# Mutating a minibinder against a Campylobacterales peptidylprolyl isomerase

The target is a peptidylprolyl isomerase from Campylobacterales.

Target sequence: MKKLMCSMVMASTLISSTYASDILAVVNGENITTEVAPKSFKTLDKKMQSKIINKLIEKRLASDYALKTDIVKTEKYKKVLTHILSLGQDTKKKKNGSLVDVVKEKTIKGYTKEQLSSKKGLLAFDLLLDQKSENMKPSDKVLEKYYKDRKYKYDTPAQIELLSIVVNKESLAKKIIKKLQNAKDKLQEFSIEAKKHSLAPTAKNHGYLGKMPIEALNSQLKPLLKDKKRGYFSEKPVKTEFGYEVFYVLNDIPEYKSTFDGVKDTVKDEYIQKTVKNWAMNKIEELKKKATIKIVNK

Starting binder: MSDFFDDFDDLEDELEELIDFSDPRQRQIWFLVREFLRLALRRLREENGGEPSEEELEDIWEEAMYFFKDGDPYDMARKLAALA

Computed backbone of the complex, before any changes:
Amino acid sequence: MKKLMCSMVMASTLISSTYASDILAVVNGENITTEVAPKSFKTLDKKMQSKIINKLIEKRLASDYALKTDIVKTEKYKKVLTHILSLGQDTKKKKNGSLVDVVKEKTIKGYTKEQLSSKKGLLAFDLLLDQKSENMKPSDKVLEKYYKDRKYKYDTPAQIELLSIVVNKESLAKKIIKKLQNAKDKLQEFSIEAKKHSLAPTAKNHGYLGKMPIEALNSQLKPLLKDKKRGYFSEKPVKTEFGYEVFYVLNDIPEYKSTFDGVKDTVKDEYIQKTVKNWAMNKIEELKKKATIKIVNK
Amino acid sequence: MSDFFDDFDDLEDELEELIDFSDPRQRQIWFLVREFLRLALRRLREENGGEPSEEELEDIWEEAMYFFKDGDPYDMARKLAALA
Repeated sequence: MKKLMCSMVMASTLISSTYASDILAVVNGENITTEVAPKSFKTLDKKMQSKIINKLIEKRLASDYALKTDIVKTEKYKKVLTHILSLGQDTKKKKNGSLVDVVKEKTIKGYTKEQLSSKKGLLAFDLLLDQKSENMKPSDKVLEKYYKDRKYKYDTPAQIELLSIVVNKESLAKKIIKKLQNAKDKLQEFSIEAKKHSLAPTAKNHGYLGKMPIEALNSQLKPLLKDKKRGYFSEKPVKTEFGYEVFYVLNDIPEYKSTFDGVKDTVKDEYIQKTVKNWAMNKIEELKKKATIKIVNK
Repeated sequence: MSDFFDDFDDLEDELEELIDFSDPRQRQIWFLVREFLRLALRRLREENGGEPSEEELEDIWEEAMYFFKDGDPYDMARKLAALA
């Protein structure tokens, strides 16, 4: 859209004949066209196109609903809408670069009528959801039940943070281990050896594999590493499917078992987000059932 | 498109419906896949200078589903280092 709009005048007679908006669906007698679809819409397969059309229908229904509420009369809506529309303006060269001049022009350059209506309505629905979130005051009793039903989401498993060096010869792995044994700063030496010798993609990043749950270690590595502490490194090369590996335990991170009081603010935020999302999904489904919807096959 | 709901939150919600949290192995897969989704979205946003396309979101979800259903958690953890 952005780049295509730049040639609109000269290419309108050719491009609008070739790239005229196609009707994708009709919702309550109003067209949804390719003007509000992604630019790549026509190049996508039919499965993806169908998913996008269904999303556009839901957005139209949510938009139309929100535009009929008092949210559009709020100063917040008016202020945010003005800002959003100003971002769509082509900021020409600075007549001395004043952003204030761009905003004052009050131009809707580059938006079709459908695109503008969509921006207005989607903002209205977003602010309606924000208002519902801000007005929620869930009790501790409700939040504690939510937490208990989902405790595993708030706990973290015991983890190990690993570095690895991969080489294709056992003798080189043994040499690297010997260098680590003799080094004053073993972590620094591990990084040097990883950058110098490792065949793994992690060589440039000190051999860093990341943090992982100890129970995610495979059957070969788990017995070798599960009880090891920060600073441990392989005493012997480990023959793996990648070659000969040397491991370094960067951190051993204990299991964290949460308490409701300890995670209450996070629980509250998640509960509110899920509750408002469920409300929105149910409202859209209600609107779908009342709406006249036709998907246009082409 | 509209930003009704954050793409990460939507993908996380779908993942939650697939996980049996009573199974310790699935809890660990949950942890790894969730981290993959977060990092993959962050990287795409940085590369695009904007939000991911629907096709990019589907690609991320398909890769996540491979590791959830058929992948090896150790291999998954190694991939996460490349995204970090």

All structures and binding outcomes here are computational predictions, and none has been measured.

## Round 1: R25H

The binder's Arg25, in helix 2, has no lasting contact with the target. The predicted takeaway for R25H is that binding holds steady.

His25 also stays clear of the target, which probably explains why losing the positive charge matters so little. The starting design remains the running best.

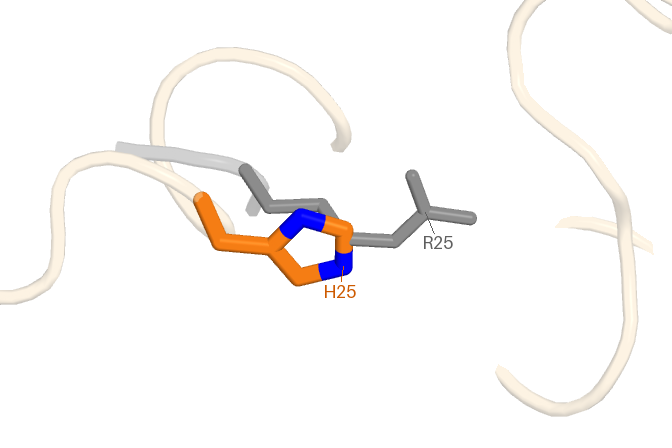
R25H, with no target residue near enough to draw; close-ups show the old side chain in gray, the new one in orange and target residues in blue. In every panel, a dashed line is a polar contact in that particular model; the text goes by what most predictions agree on, which may be fewer bonds.

## Round 2: D9S

Asp9, in the binder's first helix, only grazes the target's Gln273 and Lys277. With D9S, the modelled complex seems much more loosely bound.

Ser9 hydrogen-bonds to Lys277, but the binder moves: its Phe4 leaves the target's Ala62 and Leu122, and its Phe5 leaves Leu129. One hydrogen bond may be poor compensation for disturbed hydrophobic packing and a lost negative charge near a lysine. The mutation is dropped.

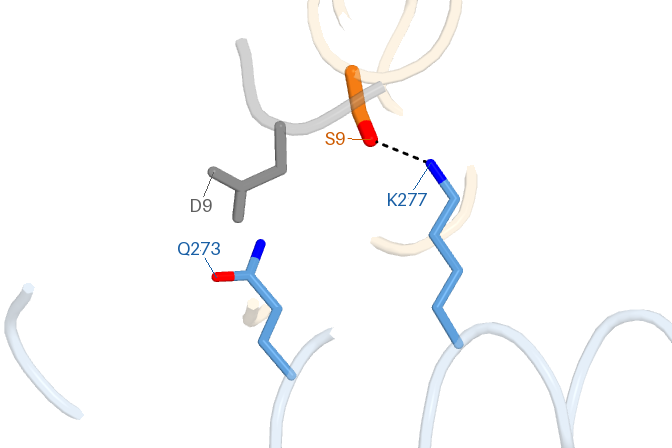
D9S beside target Gln273 and Lys277.

## Round 3: F4V, D10E and D13W

Phe4, in the binder's N-terminal loop, rests against the target's Ala62, Leu122, Phe125 and Asp126. In binder helix 1, Asp10 forms a salt bridge with target Lys277, and Asp13 with Lys274 and Lys277. The predicted effect of F4V, D10E and D13W on binding is strongly detrimental.

In the rearranged complex, Val4 makes only glancing contacts, Glu10 pairs with target Lys55, and Trp13 lies against Lys274 and Met281. A smaller hydrophobic side chain and the broken bridges to Lys274 and Lys277 are both plausible costs, but they cannot be separated here. None of the mutations is kept.

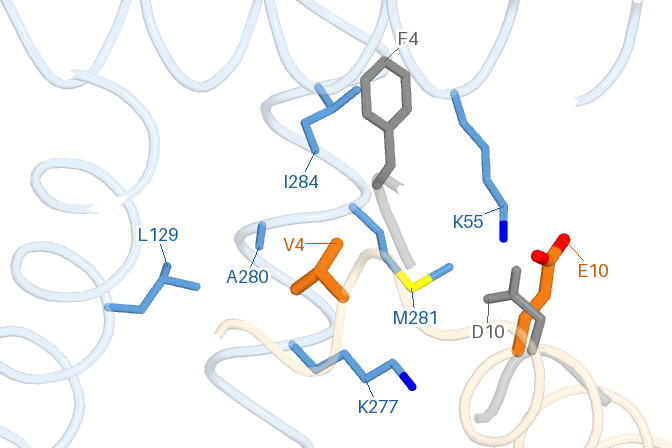
F4V and D10E near target Lys55, Leu129, Lys277 and Met281, with the old binder laid onto the new pose.

## Round 4: S2R

Ser2, in the binder's N-terminal loop, has no persistent partner on the target. As for S2R, the binder ends up binding worse in the prediction.

Arg2 finds no partner either, so its own contacts do not explain the result. The cost may be indirect: the binder repositions, its Phe4 and Phe5 lose some hydrophobic contacts, and its Asp3 approaches the like-charged Asp126 of the target. Ser2 stays.

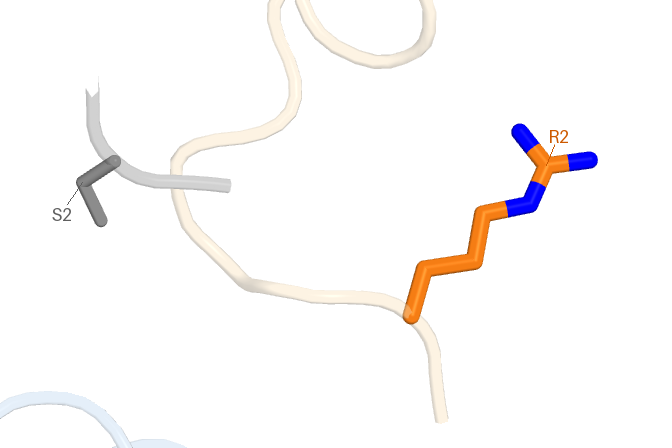
S2R, with the old binder laid onto the new pose and no target residue near enough to draw.

## Round 5: F4L

This round changes only the binder's Phe4, the loop residue lying against target Ala62, Leu122, Phe125 and Asp126. The F4L variant's predicted binding falls far below that of the running best.

Leu4 reaches only target Lys277, and as the binder moves, its Phe5 loses Leu129 and Ala280. Salt bridges gained elsewhere do not make up the difference. Leucine is still hydrophobic, so the position probably needs the broad, flat surface of an aromatic ring, a reading consistent with the valine variant. Phe4 is retained.

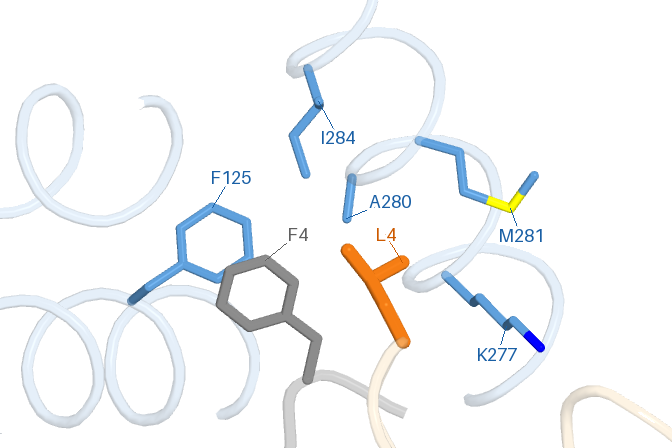
F4L near target Phe125, Lys277, Ala280 and Met281, with the old binder laid onto the new pose.

## Round 6: E16T, R27A and Y74E

The binder's Glu16, in helix 1, forms salt bridges with target Lys153 and Lys274. Its Arg27, in helix 2, leans on Tyr152, and its Tyr74, in helix 4, nestles against Met212, Leu217 and Leu221. If E16T, R27A and Y74E were made, binding would probably be severely compromised.

The variant cannot be placed reliably on the target, so its contacts are unknown. Putting a charge into a hydrophobic patch is likely to be costly, though the lost salt bridges or the shortened residue 27 could also be responsible. The set is discarded.

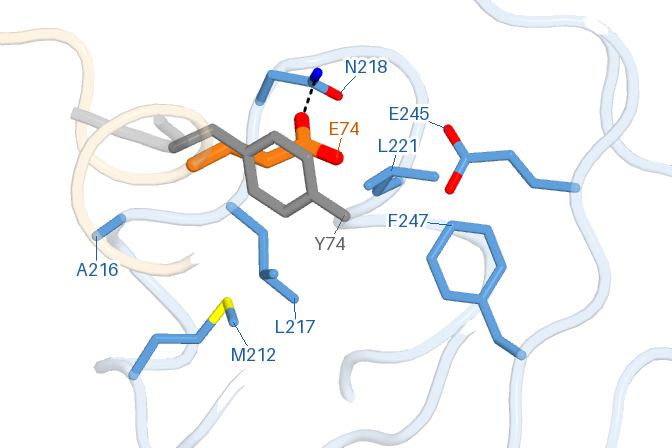
Y74E with target residues including Met212, Leu217, Leu221 and Glu245.

## Round 7: E14L, F31Y and L80M

The binder's Glu14, in helix 1, and Leu80, in helix 4, make no regular contact with the target. Its Phe31, in helix 2, covers target Pro157, Gln159 and Pro213. For E14L, F31Y and L80M, the takeaway is that predicted binding deteriorates.

Leu14 and Met80 remain uninvolved, while Tyr31 keeps Gln159 but loses both prolines. Proline rings stack well against aromatic faces, so that loss may matter. The binder also shifts, however, and no single mutation can be blamed. The running best is unchanged.

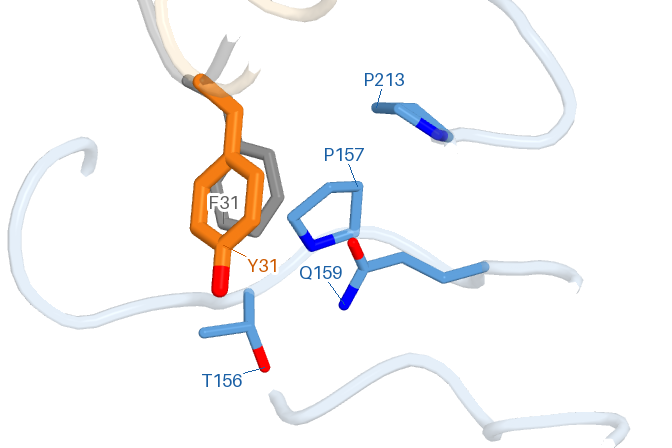
F31Y beside target Thr156, Pro157, Gln159 and Pro213.

## Round 8: F31I

Here the binder's Phe31 is replaced alone, at the point where helix 2 meets target Pro157, Gln159 and Pro213. With F31I, the complex seems more loosely bound in the model.

Ile31 touches only Pro157. A shorter, branched side chain apparently cannot span the patch, and since the tyrosine variant also loses proline contacts, phenylalanine's particular fit seems to count. The mutation is not adopted.

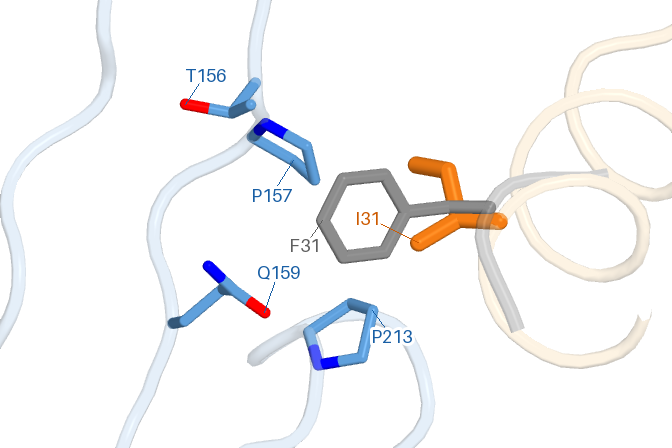
F31I beside target Thr156, Pro157, Gln159 and Pro213.

## Round 9: F21M, E58I and A81F

Phe21, in a binder loop, lies against target Tyr152. The binder's Glu58, in helix 3, contacts Met48 and forms a salt bridge with Lys51, while its Ala81, in helix 4, touches Leu209. Together, F21M, E58I and A81F are predicted to have a very damaging effect on binding.

No trustworthy arrangement of the complex emerges. The set removes an aromatic contact, deletes a polar partner for Lys51 and adds bulk where an alanine already reaches the target, and any of these could contribute. None is carried forward.

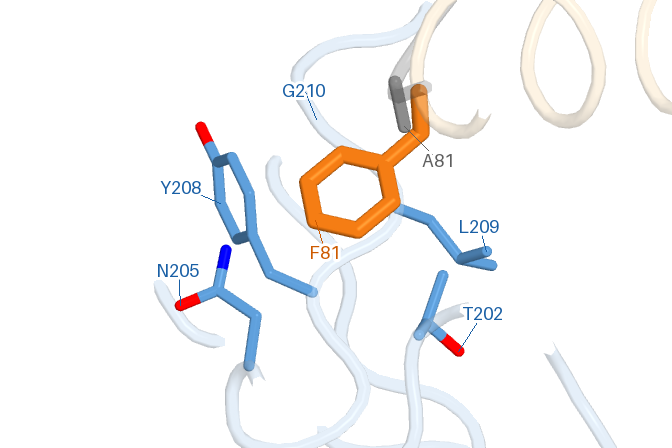
A81F near target Thr202, Tyr208, Leu209 and Gly210.

## Round 10: E58Q

The binder's Glu58, in helix 3, lies along target Met48 and pairs with Lys51. With E58Q, the binder is expected to end up binding about as well as before.

Although the binder adjusts its position, Gln58 keeps the Met48 contact and hydrogen-bonds to Lys51. A polar side chain of the same length seems sufficient, even without a charge. With no clear gain, Glu58 stays.

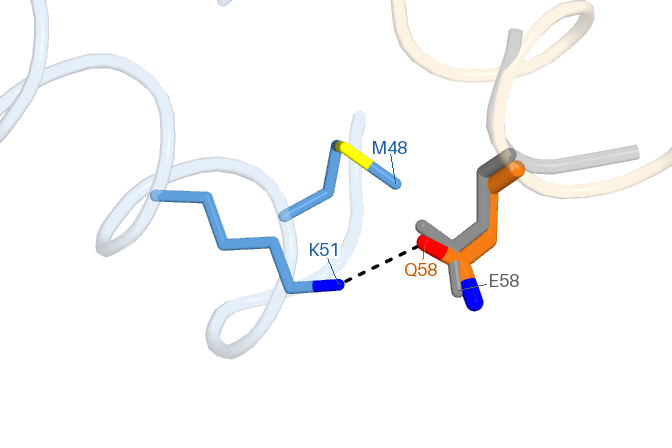
E58Q beside target Met48 and Lys51.

## Round 11: F4Y, R25H and A77R

The binder's loop residue Phe4 contacts target Ala62, Leu122, Phe125 and Asp126. Its Arg25, in helix 2, has no regular partner, and its Ala77, in helix 4, touches Met212. In predicted binding, the variant with F4Y, R25H and A77R outperforms the running best.

The binder resettles with Tyr4 against target Phe125, Leu129, Lys277, Ala280 and Ile284, while its Phe5 moves to Glu58, Lys59 and Ala62. His25 just brushes Ala216. Arg77 extends along the target's Leu209, Gly210 and Met212 and hydrogen-bonds to the backbone of Lys211.

Tyrosine preserves the aromatic ring, and arginine offers a long aliphatic stem with a hydrogen-bonding tip, well suited to an exposed strand. Since R25H alone is neutral, F4Y and A77R are the likelier contributors, but neither is tested by itself. All three enter the new running best.

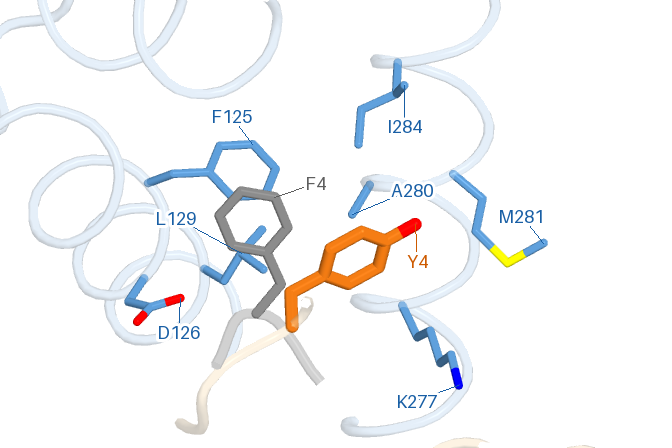
F4Y among target residues including Phe125, Leu129, Lys277, Ala280 and Ile284.

## Round 12: D10N, F21N and D72A

In the running best, Asp10 in helix 1 pairs with target Lys277. The binder's Phe21 contacts Tyr152 and Lys153, and its Asp72, also in a loop, hydrogen-bonds to the side chain and backbone of Asn218. Were D10N, F21N and D72A made, binding would be expected to suffer badly.

The prediction yields no dependable binding mode. Giving up a salt bridge, an aromatic contact and hydrogen bonding at once may simply be too much, though the share of each is unknown. The mutations are set aside.

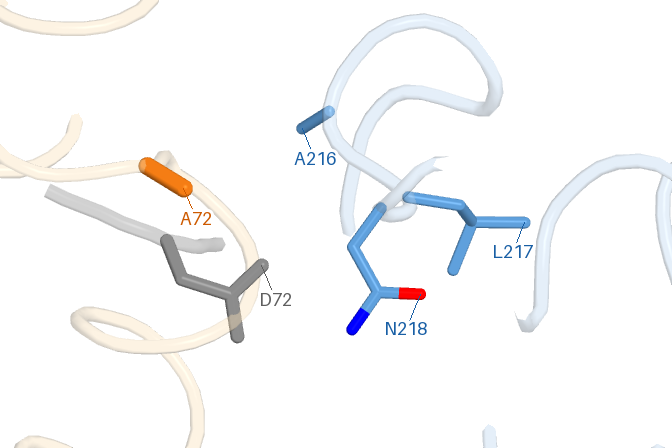
D72A beside target Ala216, Leu217 and Asn218.

## Round 13: Q28G

Gln28, in binder helix 2, presses against target Pro157 and Pro213 and hydrogen-bonds to the backbone of Ala216. The takeaway for Q28G is that computed binding improves.

Gly28 only skims Pro213 and Ala216, so local contacts do not account for the gain. The binder shifts, and its Tyr4 trades target Phe125, Ala280 and Ile284 for hydrogen bonds to Asp130 and the Leu129 backbone. Removing the side chain may let the whole binder seat more comfortably, despite glycine's usual cost to helix stability. Q28G joins the running best.

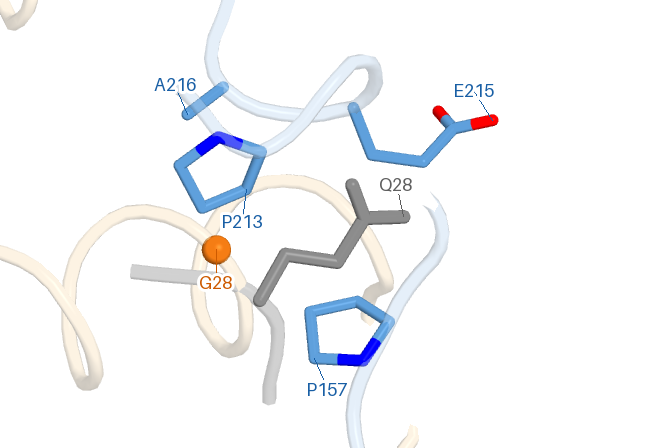
Q28G beside target Pro157, Pro213, Glu215 and Ala216.

## Round 14: E17K, R27V and A81P

The binder's Glu17, in helix 1, has no stable target contact. Its Arg27, in helix 2, now lies against Tyr152 and Pro157 and hydrogen-bonds to the backbone of Tyr152 and Asp155. Its Ala81, in helix 4, touches Leu209. With E17K, R27V and A81P, the predicted complex seems less tightly bound.

Neither Lys17 nor Val27 engages the target, and Pro81 meets Thr202 instead of Leu209 as the binder moves. Valine cannot reproduce arginine's hydrogen bonds, and proline may distort the end of helix 4, so either could underlie the decline. The set is not kept.

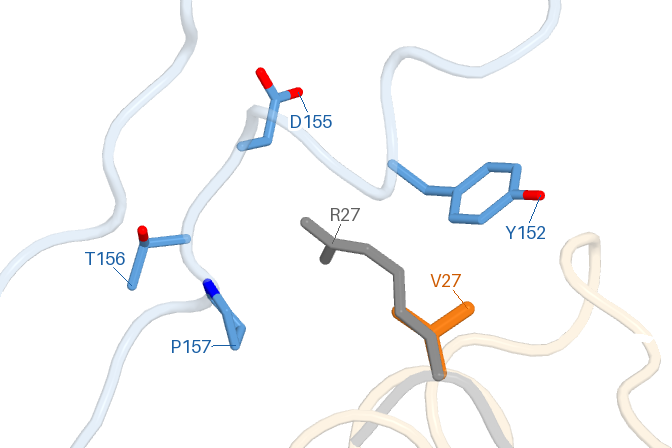
R27V beside target Tyr152, Asp155, Thr156 and Pro157.

## Round 15: D75R

Asp75, in binder helix 4, touches target Phe242 and sits near the like-charged Glu241. The modelled effect of D75R on binding is unfavorable.

Arg75 keeps the Phe242 contact and forms a salt bridge with Glu241, so the local chemistry does not explain the outcome. Elsewhere, the binder's Asp72 comes close to Glu241 and its Asp7 loses a hydrogen bond to target Ser7. Those changes may offset the new bridge, which could be worth little if exposed to water. Asp75 remains.

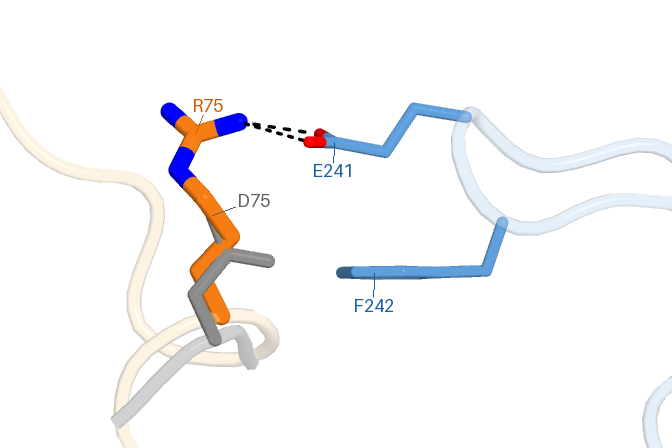
D75R beside target Glu241 and Phe242.

## Round 16: F21L, D72N and R78Y

In the binder's loops, Phe21 rests on target Tyr152 and Asp72 hydrogen-bonds to Asn218. Its Arg78, in helix 4, contacts Phe242. As for F21L, D72N and R78Y, the binder is predicted to end up binding worse.

Leu21 still touches Tyr152, while Asn72 abandons Asn218 for Glu241. Tyr78 hydrogen-bonds to target Ser164 and Glu245 and lies against Ala200, Pro201, Thr202, Leu209 and Phe242. Meanwhile, the binder's Arg27 loses its hydrogen bonds to the target backbone. Such losses may outweigh the well-surrounded tyrosine, whose own effect is not isolated. The running best stands.

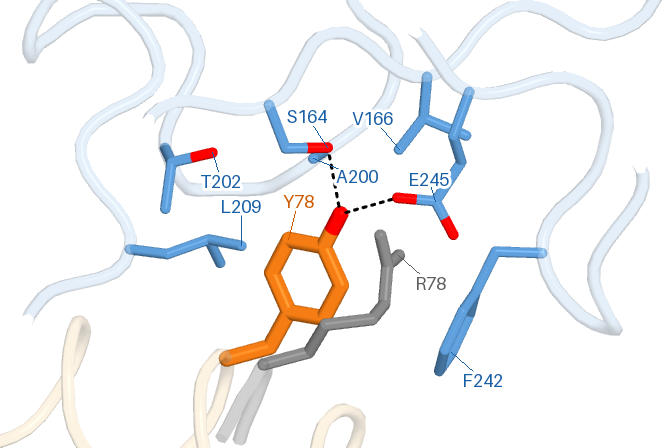
R78Y among target residues including Ser164, Thr202, Leu209, Phe242 and Glu245.

## Round 17: S2R

In the current running best, the N-terminal loop's Ser2 lightly touches target Asp126. The S2R variant's predicted binding parallels that of the running best.

Arg2 makes only faint contact with target Asp126, Asp130 and Gln273. The binder shifts, Tyr4 loses its hydrogen bonds to Leu129 and Asp130, and Phe5 gains contacts with target Lys59 and Ala62, perhaps in compensation. The same mutation lowers predicted binding in round 4, so its effect appears to depend on the rest of the binder. Ser2 is kept.

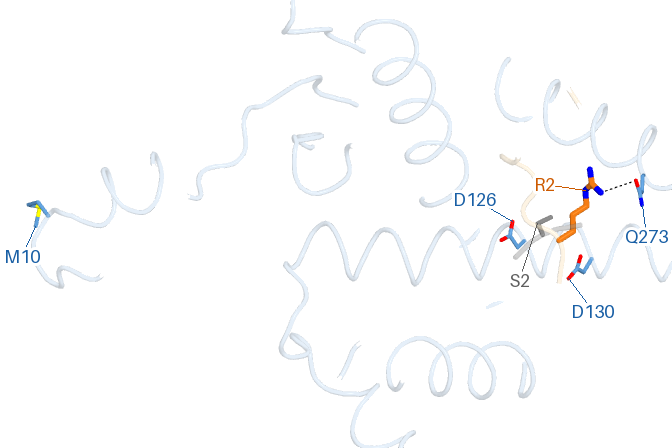
S2R near target Met10, Asp126, Asp130 and Gln273.

## The overall best design

The best design comes from round 13. It carries F4Y, R25H, Q28G and A77R, and is predicted to bind far better than the starting binder, with a confidently modelled interface.

Final binder: MSDYFDDFDDLEDELEELIDFSDPHQRGIWFLVREFLRLALRRLREENGGEPSEEELEDIWEEAMYFFKDGDPYDMRRKLAALA

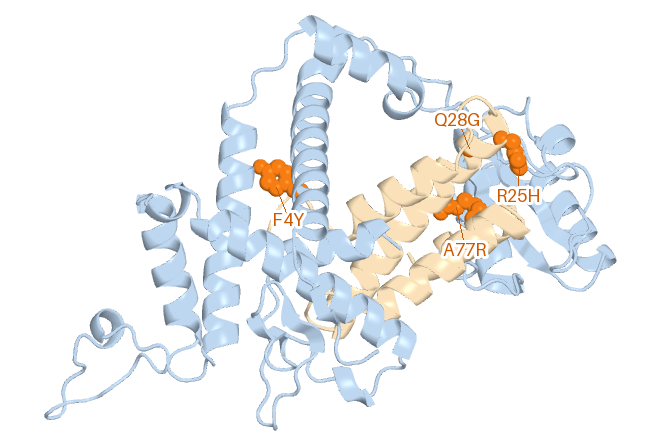
The final complex, with the target in pale blue, the binder in pale orange and side chains that differ from the start as orange spheres.

## What this target wants from a binder

The predictions favor an aromatic side chain at binder position 4. Tyr4 and its neighbor Phe5 cover the target's helical surface around Leu129, Val276, Ala280 and Met281, although this loop settles differently from variant to variant. Nearby, the favored designs keep acidic residues at positions 9, 10, 13 and 16, facing a region marked by target Lys277 and Lys153.

In and around binder helix 2, the predictions favor Phe31 against target Pro157 and glycine over glutamine at position 28. Phe21 and Arg27 hold target Tyr152, and the arginine also hydrogen-bonds to the target backbone. In helix 3, position 58 accepts glutamate or glutamine opposite Lys51.

At the other end, binder Asp72 hydrogen-bonds to target Asn218, Tyr74 fills the largely hydrophobic patch of Leu209, Leu221, Phe242 and Phe247, and Arg77 reaches the strand backbone. The evidence for these positions, as for 10, 13, 16, 21, 27 and the small Ala81, comes only from combined mutations and is less certain.

The predictions argue against aliphatic replacements at positions 4 and 31, serine at 9, arginine at 75 and removing several established contacts at once. They favor judging a mutation by how the whole binder sits, since a new salt bridge can accompany weaker modelled binding and a deleted side chain can strengthen it.